# Changing an antibody against TusB

The target is sulfurtransferase complex subunit TusB from Gammaproteobacteria: MSSFDTLHILNKSPEHPRAAQCLDLLSEGDALLLTENGVLLLSAGSLPAIGKVFALSPDVSARGVGNMVGNATLVGFGDMVSLSLQARRVISW

The starting antibody Fv, numbered sequentially along each chain: VH: QVQLVQSGAEVKKPGASVKVSCKAFGYTFTNYYMHWVRQAPGQGLEWVGWILPYDGGTKYAQKFQGRVTMTRDTSISTAYMELSRLRSDDTAVYYCARGIGPDEPWDLGVWGQGTMVTVSS VL: DIQMTQSPSSVSASVGDRVTIACRASQDILDFLNWYQQRPGKAPQLLIYAADNLQSGVPSRFSGSGSGTDFTLTINSLQPEDFATYYCQQYFTNPMTFGGGTKLEIK

Modelled complex:
Amino acid sequence: MSSFDTLHILNKSPEHPRAAQCLDLLSEGDALLLTENGVLLLSAGSLPAIGKVFALSPDVSARGVGNMVGNATLVGFGDMVSLSLQARRVISW
Amino acid sequence: QVQLVQSGAEVKKPGASVKVSCKAFGYTFTNYYMHWVRQAPGQGLEWVGWILPYDGGTKYAQKFQGRVTMTRDTSISTAYMELSRLRSDDTAVYYCARGIGPDEPWDLGVWGQGTMVTVSS
Amino acid sequence: DIQMTQSPSSVSASVGDRVTIACRASQDILDFLNWYQQRPGKAPQLLIYAADNLQSGVPSRFSGSGSGTDFTLTINSLQPEDFATYYCQQYFTNPMTFGGGTKLEIK
């Protein structure tokens, strides 16, 4: 039925305490969507090994981290909606 | 009007390199991912990679890692794809393509006319 | 890599017919699927994005449906200009991959 257990939406920079809390709660079957300053996690070099990672394309472009995308999947705003609808629950950080 | 215009056909020998250009018109070049997709004669489509002209960031399909280099010159709104150590199975039409919007990088709505690269001995 | 399997590989149909082309992903890709049309000697053109959204300027006789692993492109009231090869494409996981194509021939 749902493709993900929890969709974690993180808009905080890597140094923010909420970012660390988000990564600590990430479990198998979850997805992580990086938005706004959360895309800076790509440049921090510590993308999680667990879960599927997505990054909002306009935010990656605006912050100049295109060369740091790695295994994350770039998505648009419409894809954000699809991800949210496919999760059992959504947590915004 | 938005348009992508590519460089002309190339004939190369195995082991050589080729550099294909893609000049963008009618939009803010730096804000959109530029993809390269190839098509061998009579075959389907194969993604090679993308470049983000804003910062020069790239992502290549694993198959091409180590042989492909994508660059850009923002002063002339032009993207480049260079493929080295060419083999006969690199013979294909190479397309540049752009998403329909900066927030929709994978929905390839704008395509160049294609550049035929022929690799033969 | 996500393998995209299209069927049929070719189809012959008459003007006015309804044609359905199938695409199956090797894993769940949500609705992260696009459809392209490629006329002979031309670059591909985007028809449908995100499974069922019609691209601007595409005739309403084209429609897309599906989610997860099974997707369909439908052409109602086939026109002579619709003879082409059609490709599905996923963008859920890198690398982006295309189906093998379906060639539509007009009788």
């Amino acid at each position: 039925m749902s493709s993900f257990d929890t969709l974690h939406i993180l808009n905080k920079s890597p140094e923010h305490p909420r970012a660390a809390q988000c990564l600590d709660l990430l479990s198998e079957g979850d997805a992580l969507l990086l938005t706004e300053n959360g895309v800076l996690l790509l440049s921090a070099g510590s993308l999680p090994a667990i879960g599927k990672v997505f990054a909002l394309s306009p935010d990656v472009s605006a912050r100049g981290v295109g060369n740091m995308v790695g295994n994350a999947t770039l998505v648009g705003f419409g894809d954000m909606v699809s991800l949210s609808l496919q999760a059992r629950r959504v947590i915004s950080w | 009007q938005v348009q992508l215009v590519q460089s002309g056909a190339e004939v190369k020998k195995p082991g050589a390199s080729v550099k294909v250009s893609c000049k963008a018109f009618g939009y803010t070049f730096t804000n959109y991912y530029m993809h390269w997709v190839r098509q061998a004669p009579g075959q389907g489509l194969e993604w090679v990679g993308w470049i983000l002209p804003y910062d020069g960031g790239t992502k290549y399909a694993q198959k091409f890692q180590g042989r492909v280099t994508m660059t850009r010159d923002t002063s002339i709104s032009t993207a480049y794809m260079e493929l080295s150590r060419l083999r006969s199975d690199d013979t294909a039409v190479y397309y540049c393509a752009r998403g329909i919007g900066p927030d929709e990088p994978w929905d390839l709505g704008v395509w160049g006319q294609g550049t035929m690269v022929t690799v033969s001995s | 890599d996500i393998q995209m399997t299209q069927s049929p590989s070719s189809v012959s149909a008459s003007v006015g017919d309804r044609v359905t082309i199938a695409c199956r992903a090797s894993q769940d890709i949500l609705d992260f699927l696009n459809w392209y049309q490629q006329r002979p000697g031309k670059a591909p053109q985007l028809l449908i994005y995100a499974a069922d959204n019609l691209q601007s300027g595409v005739p309403s006789r084209f429609s897309g449906s599906g989610s997860g692993t099974d997707f369909t492109l439908t052409i109602n009231s086939l026109q002579p200009e619709d003879f082409a090869t059609y490709y599905c494409q996923q963008y859920f996981t890198n690398p982006m991959t295309f189906g093998g194509g379906t060639k539509l021939e007009i009788k």

All structures and binding outcomes here are computed, not measured.

1. What happens on changing heavy-chain tyrosine 33 to tryptophan, tyrosine 54 to lysine and proline 105 to isoleucine, plus light-chain aspartate 31 to phenylalanine? The originals touch target Leu74, Gly64, Ser57 and Ser82, respectively. Prediction: The set is expected to enhance affinity greatly and becomes the running best. Trp33 spans target Ser57, Ser61 and Leu74, Ile105 also meets Leu74, and Phe31 covers the target's Asp79 to Gln86 helix. Burying more surface probably helps, though no single change can be credited.

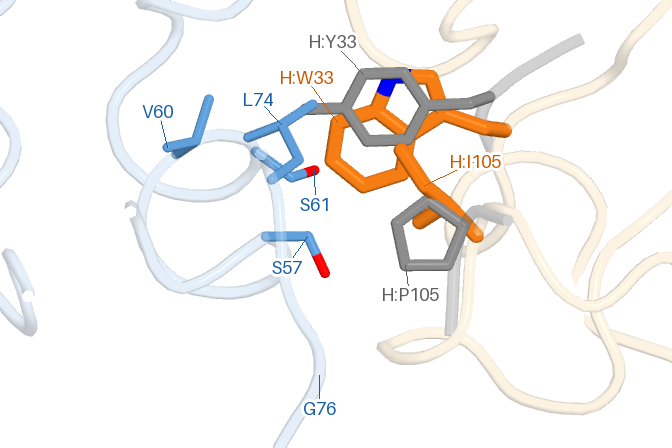
Heavy-chain tyrosine 33 to tryptophan and proline 105 to isoleucine (old gray, new orange) near target Ser57, Ser61 and Leu74 (blue). Only one of the repeated predictions is pictured each time, with dashes for its possible hydrogen bonds; the text follows the consensus of the predictions, so the two can differ.

2. What about heavy-chain glycine 57 to isoleucine and light-chain phenylalanine 31 to threonine? The glycine has no lasting contact, while the phenylalanine covers that helix. Prediction: The effect is computed to be favorable, and both changes carry forward. Ile57 reaches target Gly66 and Asn67, and Thr31 hydrogen-bonds to target Ser82 and Gln86. Either could explain the gain.

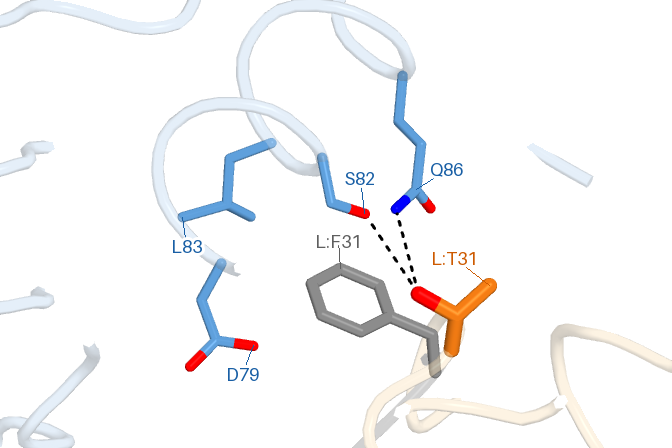
Light-chain phenylalanine 31 to threonine near target Ser82 and Gln86.

3. How do heavy-chain tryptophan 33 to leucine, lysine 54 to leucine and tryptophan 106 to arginine fare with light-chain phenylalanine 92 to glutamine? Both tryptophans contact target Leu74, the lysine Ser61, and the phenylalanine Lys52, Phe54 and Thr73. Prediction: They are expected to hurt badly. No reliable pose emerges, perhaps because three aromatic rings disappear together.

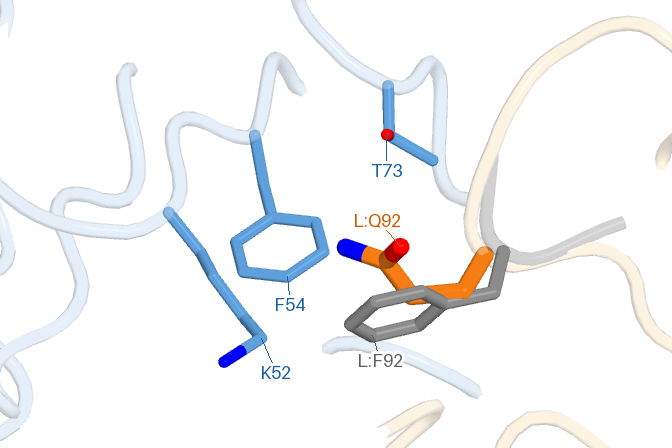
Light-chain phenylalanine 92 to glutamine near target Lys52, Phe54 and Thr73.

4. What follows from heavy-chain tryptophan 50 to tyrosine, aspartate 55 to arginine and aspartate 103 to methionine, plus light-chain phenylalanine 92 to aspartate? Their target neighbors include Gly66, Gly64, Phe77 and Phe54, respectively. Prediction: The effect is computed to be strongly unfavorable. The complex is too uncertain for contacts to explain why.

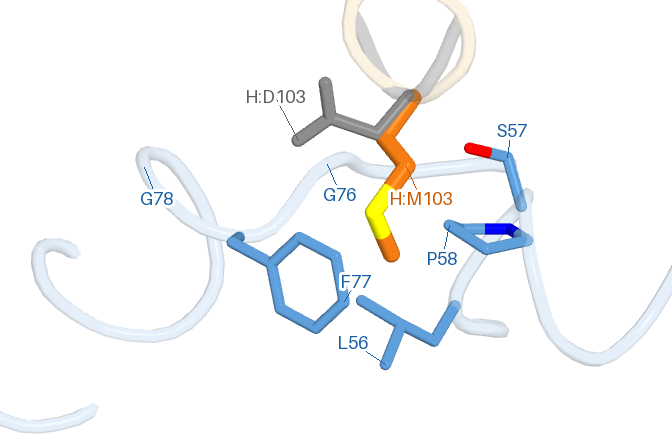
Heavy-chain aspartate 103 to methionine, overlaid on the earlier pose near target Pro58 and Phe77.

5. What about heavy-chain aspartate 103 to alanine and light-chain phenylalanine 92 to tyrosine? The aspartate hydrogen-bonds to target Ser57 and Phe77, and the ring rests against target Lys52 and Phe54. Prediction: Affinity is expected to stay about level, and neither change is kept. Tyr92 preserves the ring's contacts, while Ala103 retains the backbone bond to target Ser57 and still touches Pro58 and Phe77, suggesting the carboxylate is dispensable.

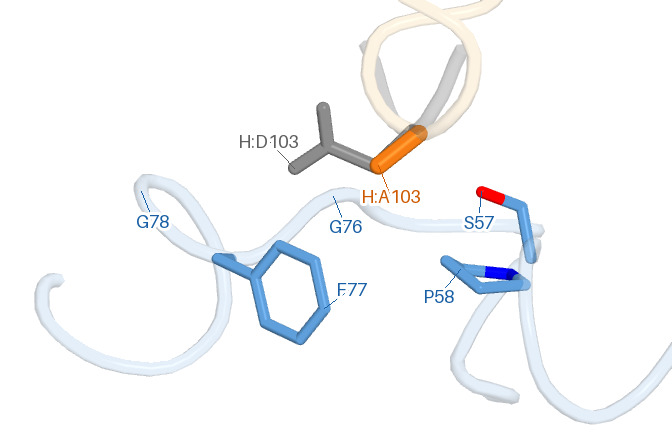
Heavy-chain aspartate 103 to alanine near target Ser57, Pro58 and Phe77.

6. How do heavy-chain aspartate 55 to tyrosine and light-chain aspartate 28 to serine fare? The first aspartate grazes target Gly64, the second Ser2 and Ser3. Prediction: The pair is expected to reduce affinity sharply. Tyr55 gains a backbone partner in target Ala62, but hydrogen bonds to target Gly70 and Gln86 vanish elsewhere. The bulky ring may shift the fit.

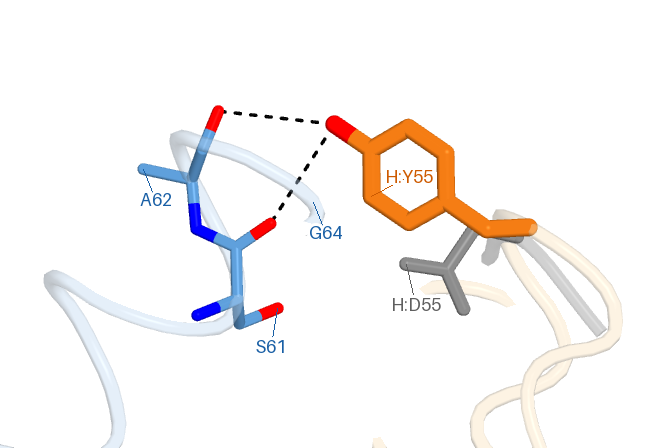
Heavy-chain aspartate 55 to tyrosine near target Ala62 and Gly64.

7. What comes of heavy-chain aspartate 55 to arginine and light-chain phenylalanine 32 to glycine? The aspartate brushes target Gly64, and the ring lies against Phe54, Val75, Asp79 and Leu83. Prediction: The predicted effect is strongly negative. No dependable pose forms, plausibly because a largely hydrophobic patch loses its partner, though the arginine may contribute.

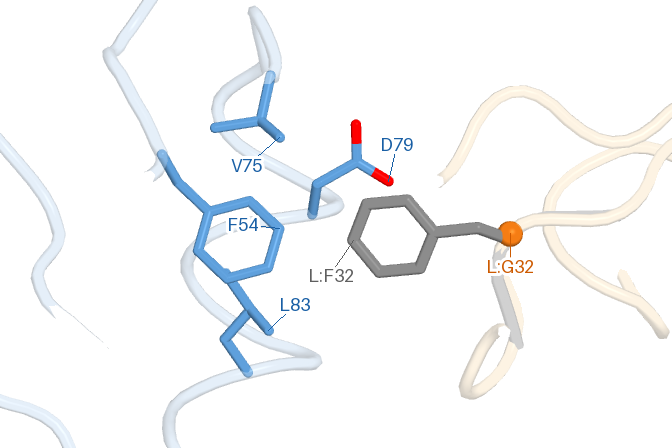
Light-chain phenylalanine 32 to glycine, overlaid on the earlier pose near target Phe54, Val75 and Leu83.

8. What about heavy-chain leucine 52 to aspartate, aspartate 55 to asparagine and aspartate 107 to histidine, plus light-chain threonine 31 to phenylalanine? Leu52 touches target Ser61, Asp55 grazes target Gly64, Asp107 lacks a steady partner, and Thr31 bonds to target Ser82 and Gln86. Prediction: The set is expected to help and becomes the running best. Asp52 and Asn55 hydrogen-bond to target Ser61, and Phe31 covers the helix again. Polar partners may suit that serine, but their share is not isolated.

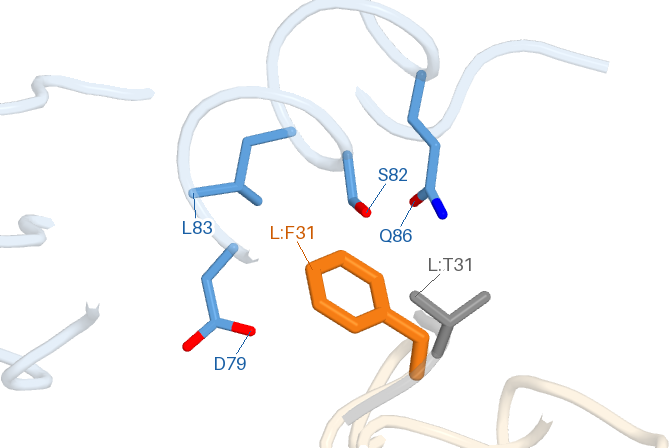
Light-chain threonine 31 to phenylalanine near target Asp79, Ser82, Leu83 and Gln86.

9. What happens with heavy-chain isoleucine 57 to leucine, aspartate 103 to tryptophan and glutamate 104 to glutamine, plus light-chain phenylalanine 31 to glutamine? Their target contacts include Asn67, Phe77, Gly78 and Leu83, respectively. Prediction: The changes are expected to reduce affinity greatly. With no trustworthy pose, crowding by Trp103 is only a guess.

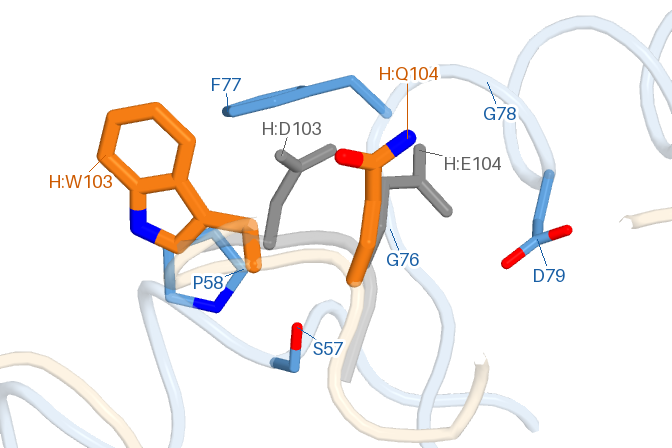
Heavy-chain aspartate 103 to tryptophan and glutamate 104 to glutamine near target Phe77 and Gly78.

10. How do heavy-chain tryptophan 33 to tyrosine and aspartate 52 to phenylalanine fare with light-chain phenylalanine 31 to aspartate and asparagine 94 to glutamate? The first two contact target Ser61, the third covers the helix around Leu83, and the fourth has no steady partner. Prediction: The combination is computed to be very unfavorable. Tyr33 only skims the target, and Asp31 trades broad packing for a bond to target Ser82. Lost packing and added negative charge near target Asp79 may be responsible.

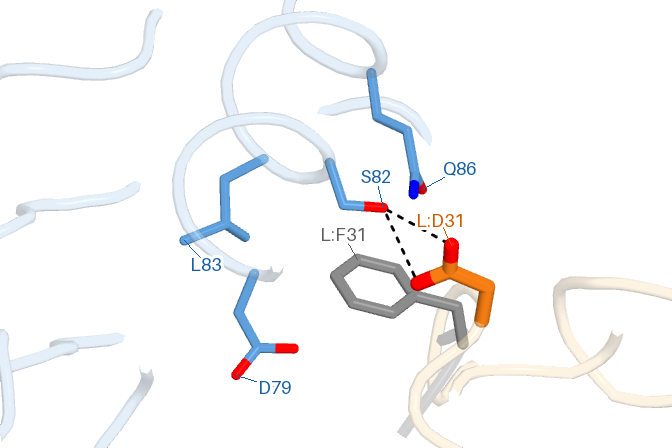
Light-chain phenylalanine 31 to aspartate near target Asp79 and Ser82.

11. What about heavy-chain aspartate 103 to tryptophan with light-chain phenylalanine 31 to methionine, phenylalanine 32 to leucine and phenylalanine 92 to glutamine? The aspartate bonds to target Phe77, and the rings cover the area around Phe54 and Leu83. Prediction: The predicted effect is heavily negative. Trp103 loses target Phe77, Leu32 keeps only target Phe54, and Gln92 keeps only a backbone bond. Dismantling the aromatic cluster is a likely cost.

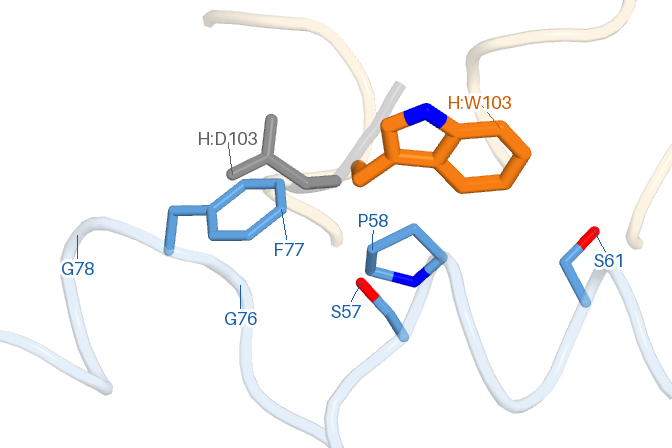
Heavy-chain aspartate 103 to tryptophan near target Pro58, Ser61 and Phe77.

12. What follows from heavy-chain aspartate 52 to leucine and lysine 54 to glutamate? The aspartate hydrogen-bonds to target Ser61, which the lysine just brushes. Prediction: The pair is expected to hurt. Leu52 touches the serine without bonding, Glu54 makes no lasting contact, and heavy-chain Asn55 loses its bond too. This suggests the polar network matters, although the charge reversal could also count.

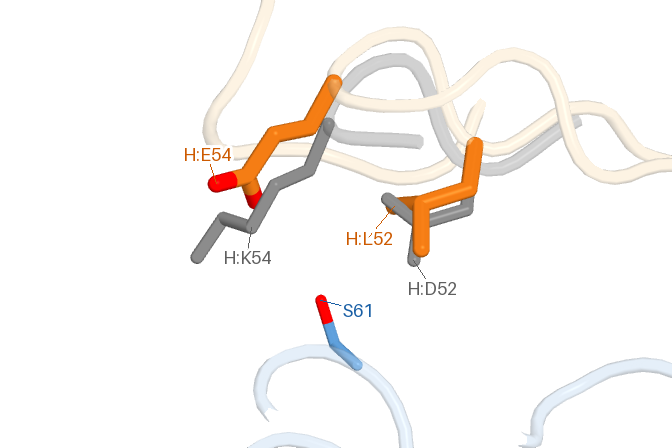
Heavy-chain aspartate 52 to leucine and lysine 54 to glutamate near target Ser61.

13. What comes of heavy-chain aspartate 52 to glutamine, lysine 54 to glutamine and glutamate 104 to phenylalanine, plus light-chain phenylalanine 31 to tyrosine? The first two sit by target Ser61, the glutamate bonds to Gly78, and the ring covers the helix around Leu83. Prediction: A large drop in affinity is expected. Gln52 still bonds to target Ser61, but Phe104 finds no partner, and Tyr31 gains a bond to target Asp79 while leaving Leu83. Several losses probably add up.

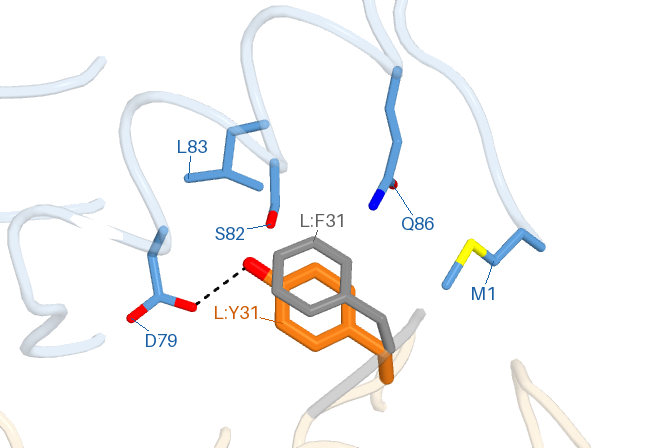
Light-chain phenylalanine 31 to tyrosine near target Asp79 and Leu83.

14. How do heavy-chain aspartate 52 to isoleucine, isoleucine 105 to methionine and tryptophan 106 to leucine fare with light-chain leucine 30 to serine? The first bonds to target Ser61, the next two meet Leu74, and the leucine touches Phe4. Prediction: The set is computed to be unfavorable. Ile52 and Leu106 cannot form side-chain hydrogen bonds, Met105 leaves target Leu74, and Ser30 leaves target Phe4. Any of these could contribute.

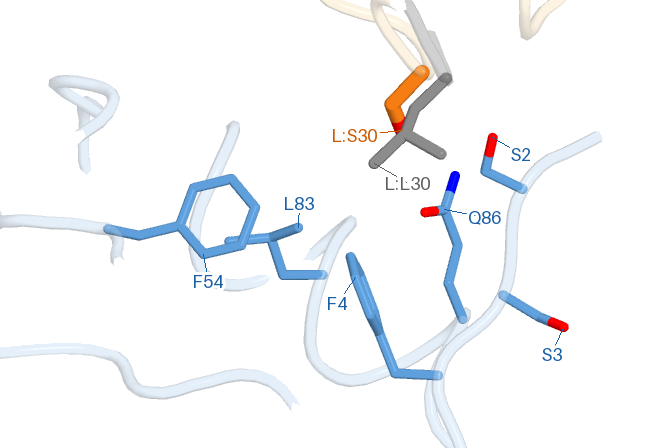
Light-chain leucine 30 to serine near target Ser2, Phe4 and Gln86.

15. What about heavy-chain proline 102 to isoleucine and isoleucine 105 to leucine, plus light-chain phenylalanine 31 to leucine and phenylalanine 32 to tyrosine? The heavy-chain pair sits by target Ser57, and both rings touch target Leu83. Prediction: The changes are expected to hurt severely. Leu105 preserves its contacts, but neither Leu31 nor Tyr32 holds target Leu83, and light-chain Tyr91 loses target Asp79. A weaker hold on that helix seems the likely cause.

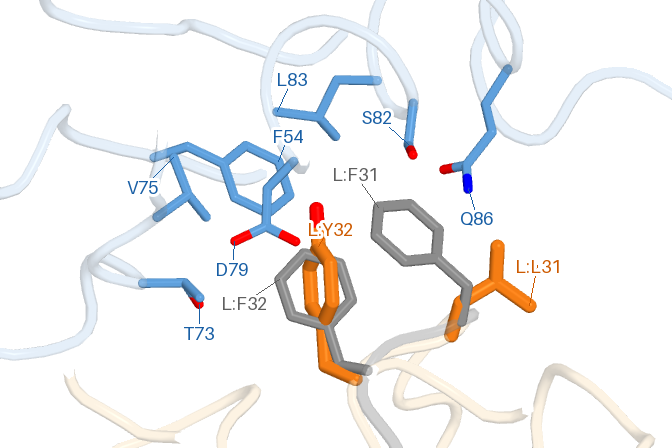
Light-chain phenylalanine 32 to tyrosine and phenylalanine 31 to leucine near target Phe54 and Leu83.

16. What happens with heavy-chain glutamate 104 to tyrosine and histidine 107 to tryptophan? The glutamate bonds to the backbone of target Gly78, and both lie near target Asp79. Prediction: The predicted effect is strongly negative. Tyr104 keeps the bond, adds packing and removes a like-charge pairing, while Trp107 merely grazes the target. Light-chain Tyr91 loses its packing against target Asp79, but the contacts do not explain so large a drop.

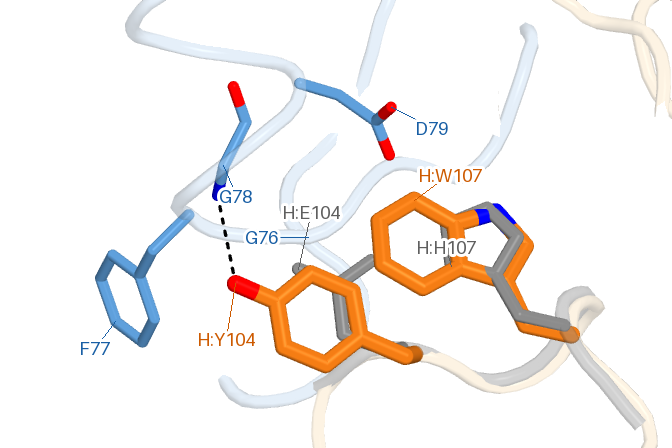
Heavy-chain glutamate 104 to tyrosine and histidine 107 to tryptophan near target Gly78 and Asp79.

Design 8, built on designs 1 and 2, is the overall best and is predicted to bind far better than the start: VH: QVQLVQSGAEVKKPGASVKVSCKAFGYTFTNYWMHWVRQAPGQGLEWVGWIDPKNGITKYAQKFQGRVTMTRDTSISTAYMELSRLRSDDTAVYYCARGIGPDEIWHLGVWGQGTMVTVSS VL: DIQMTQSPSSVSASVGDRVTIACRASQDILFFLNWYQQRPGKAPQLLIYAADNLQSGVPSRFSGSGSGTDFTLTINSLQPEDFATYYCQQYFTNPMTFGGGTKLEIK

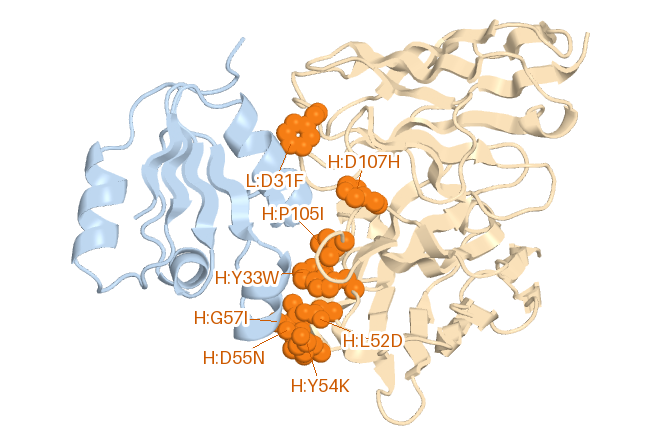
The final complex, with target pale blue, binder pale orange and side chains that differ from the start as orange spheres.

On the light chain, the predictions favor aromatic rings at 32, 91 and 92 against target Lys52, Phe54, Val75, Asp79 and Leu83, with either phenylalanine or tyrosine at 92. Light-chain position 31 can meet the helix through phenylalanine packing or threonine hydrogen bonds, since each appears in an improved design.

On the heavy chain, they favor large hydrophobic residues at 33, 105 and 106 around target Leu74, small polar residues at 52 and 55 for target Ser61, and isoleucine at 57 against the target's Gly64 to Asn67 loop. Aspartate or alanine fits heavy-chain position 103, and glutamate remains preferred at 104 despite the nearby negative charge.

The predictions disfavor stripping out the aromatic cluster or placing bulky residues at heavy-chain 55 and 103, or rings at 104. Every design combines changes, so these preferences for individual positions remain inferences.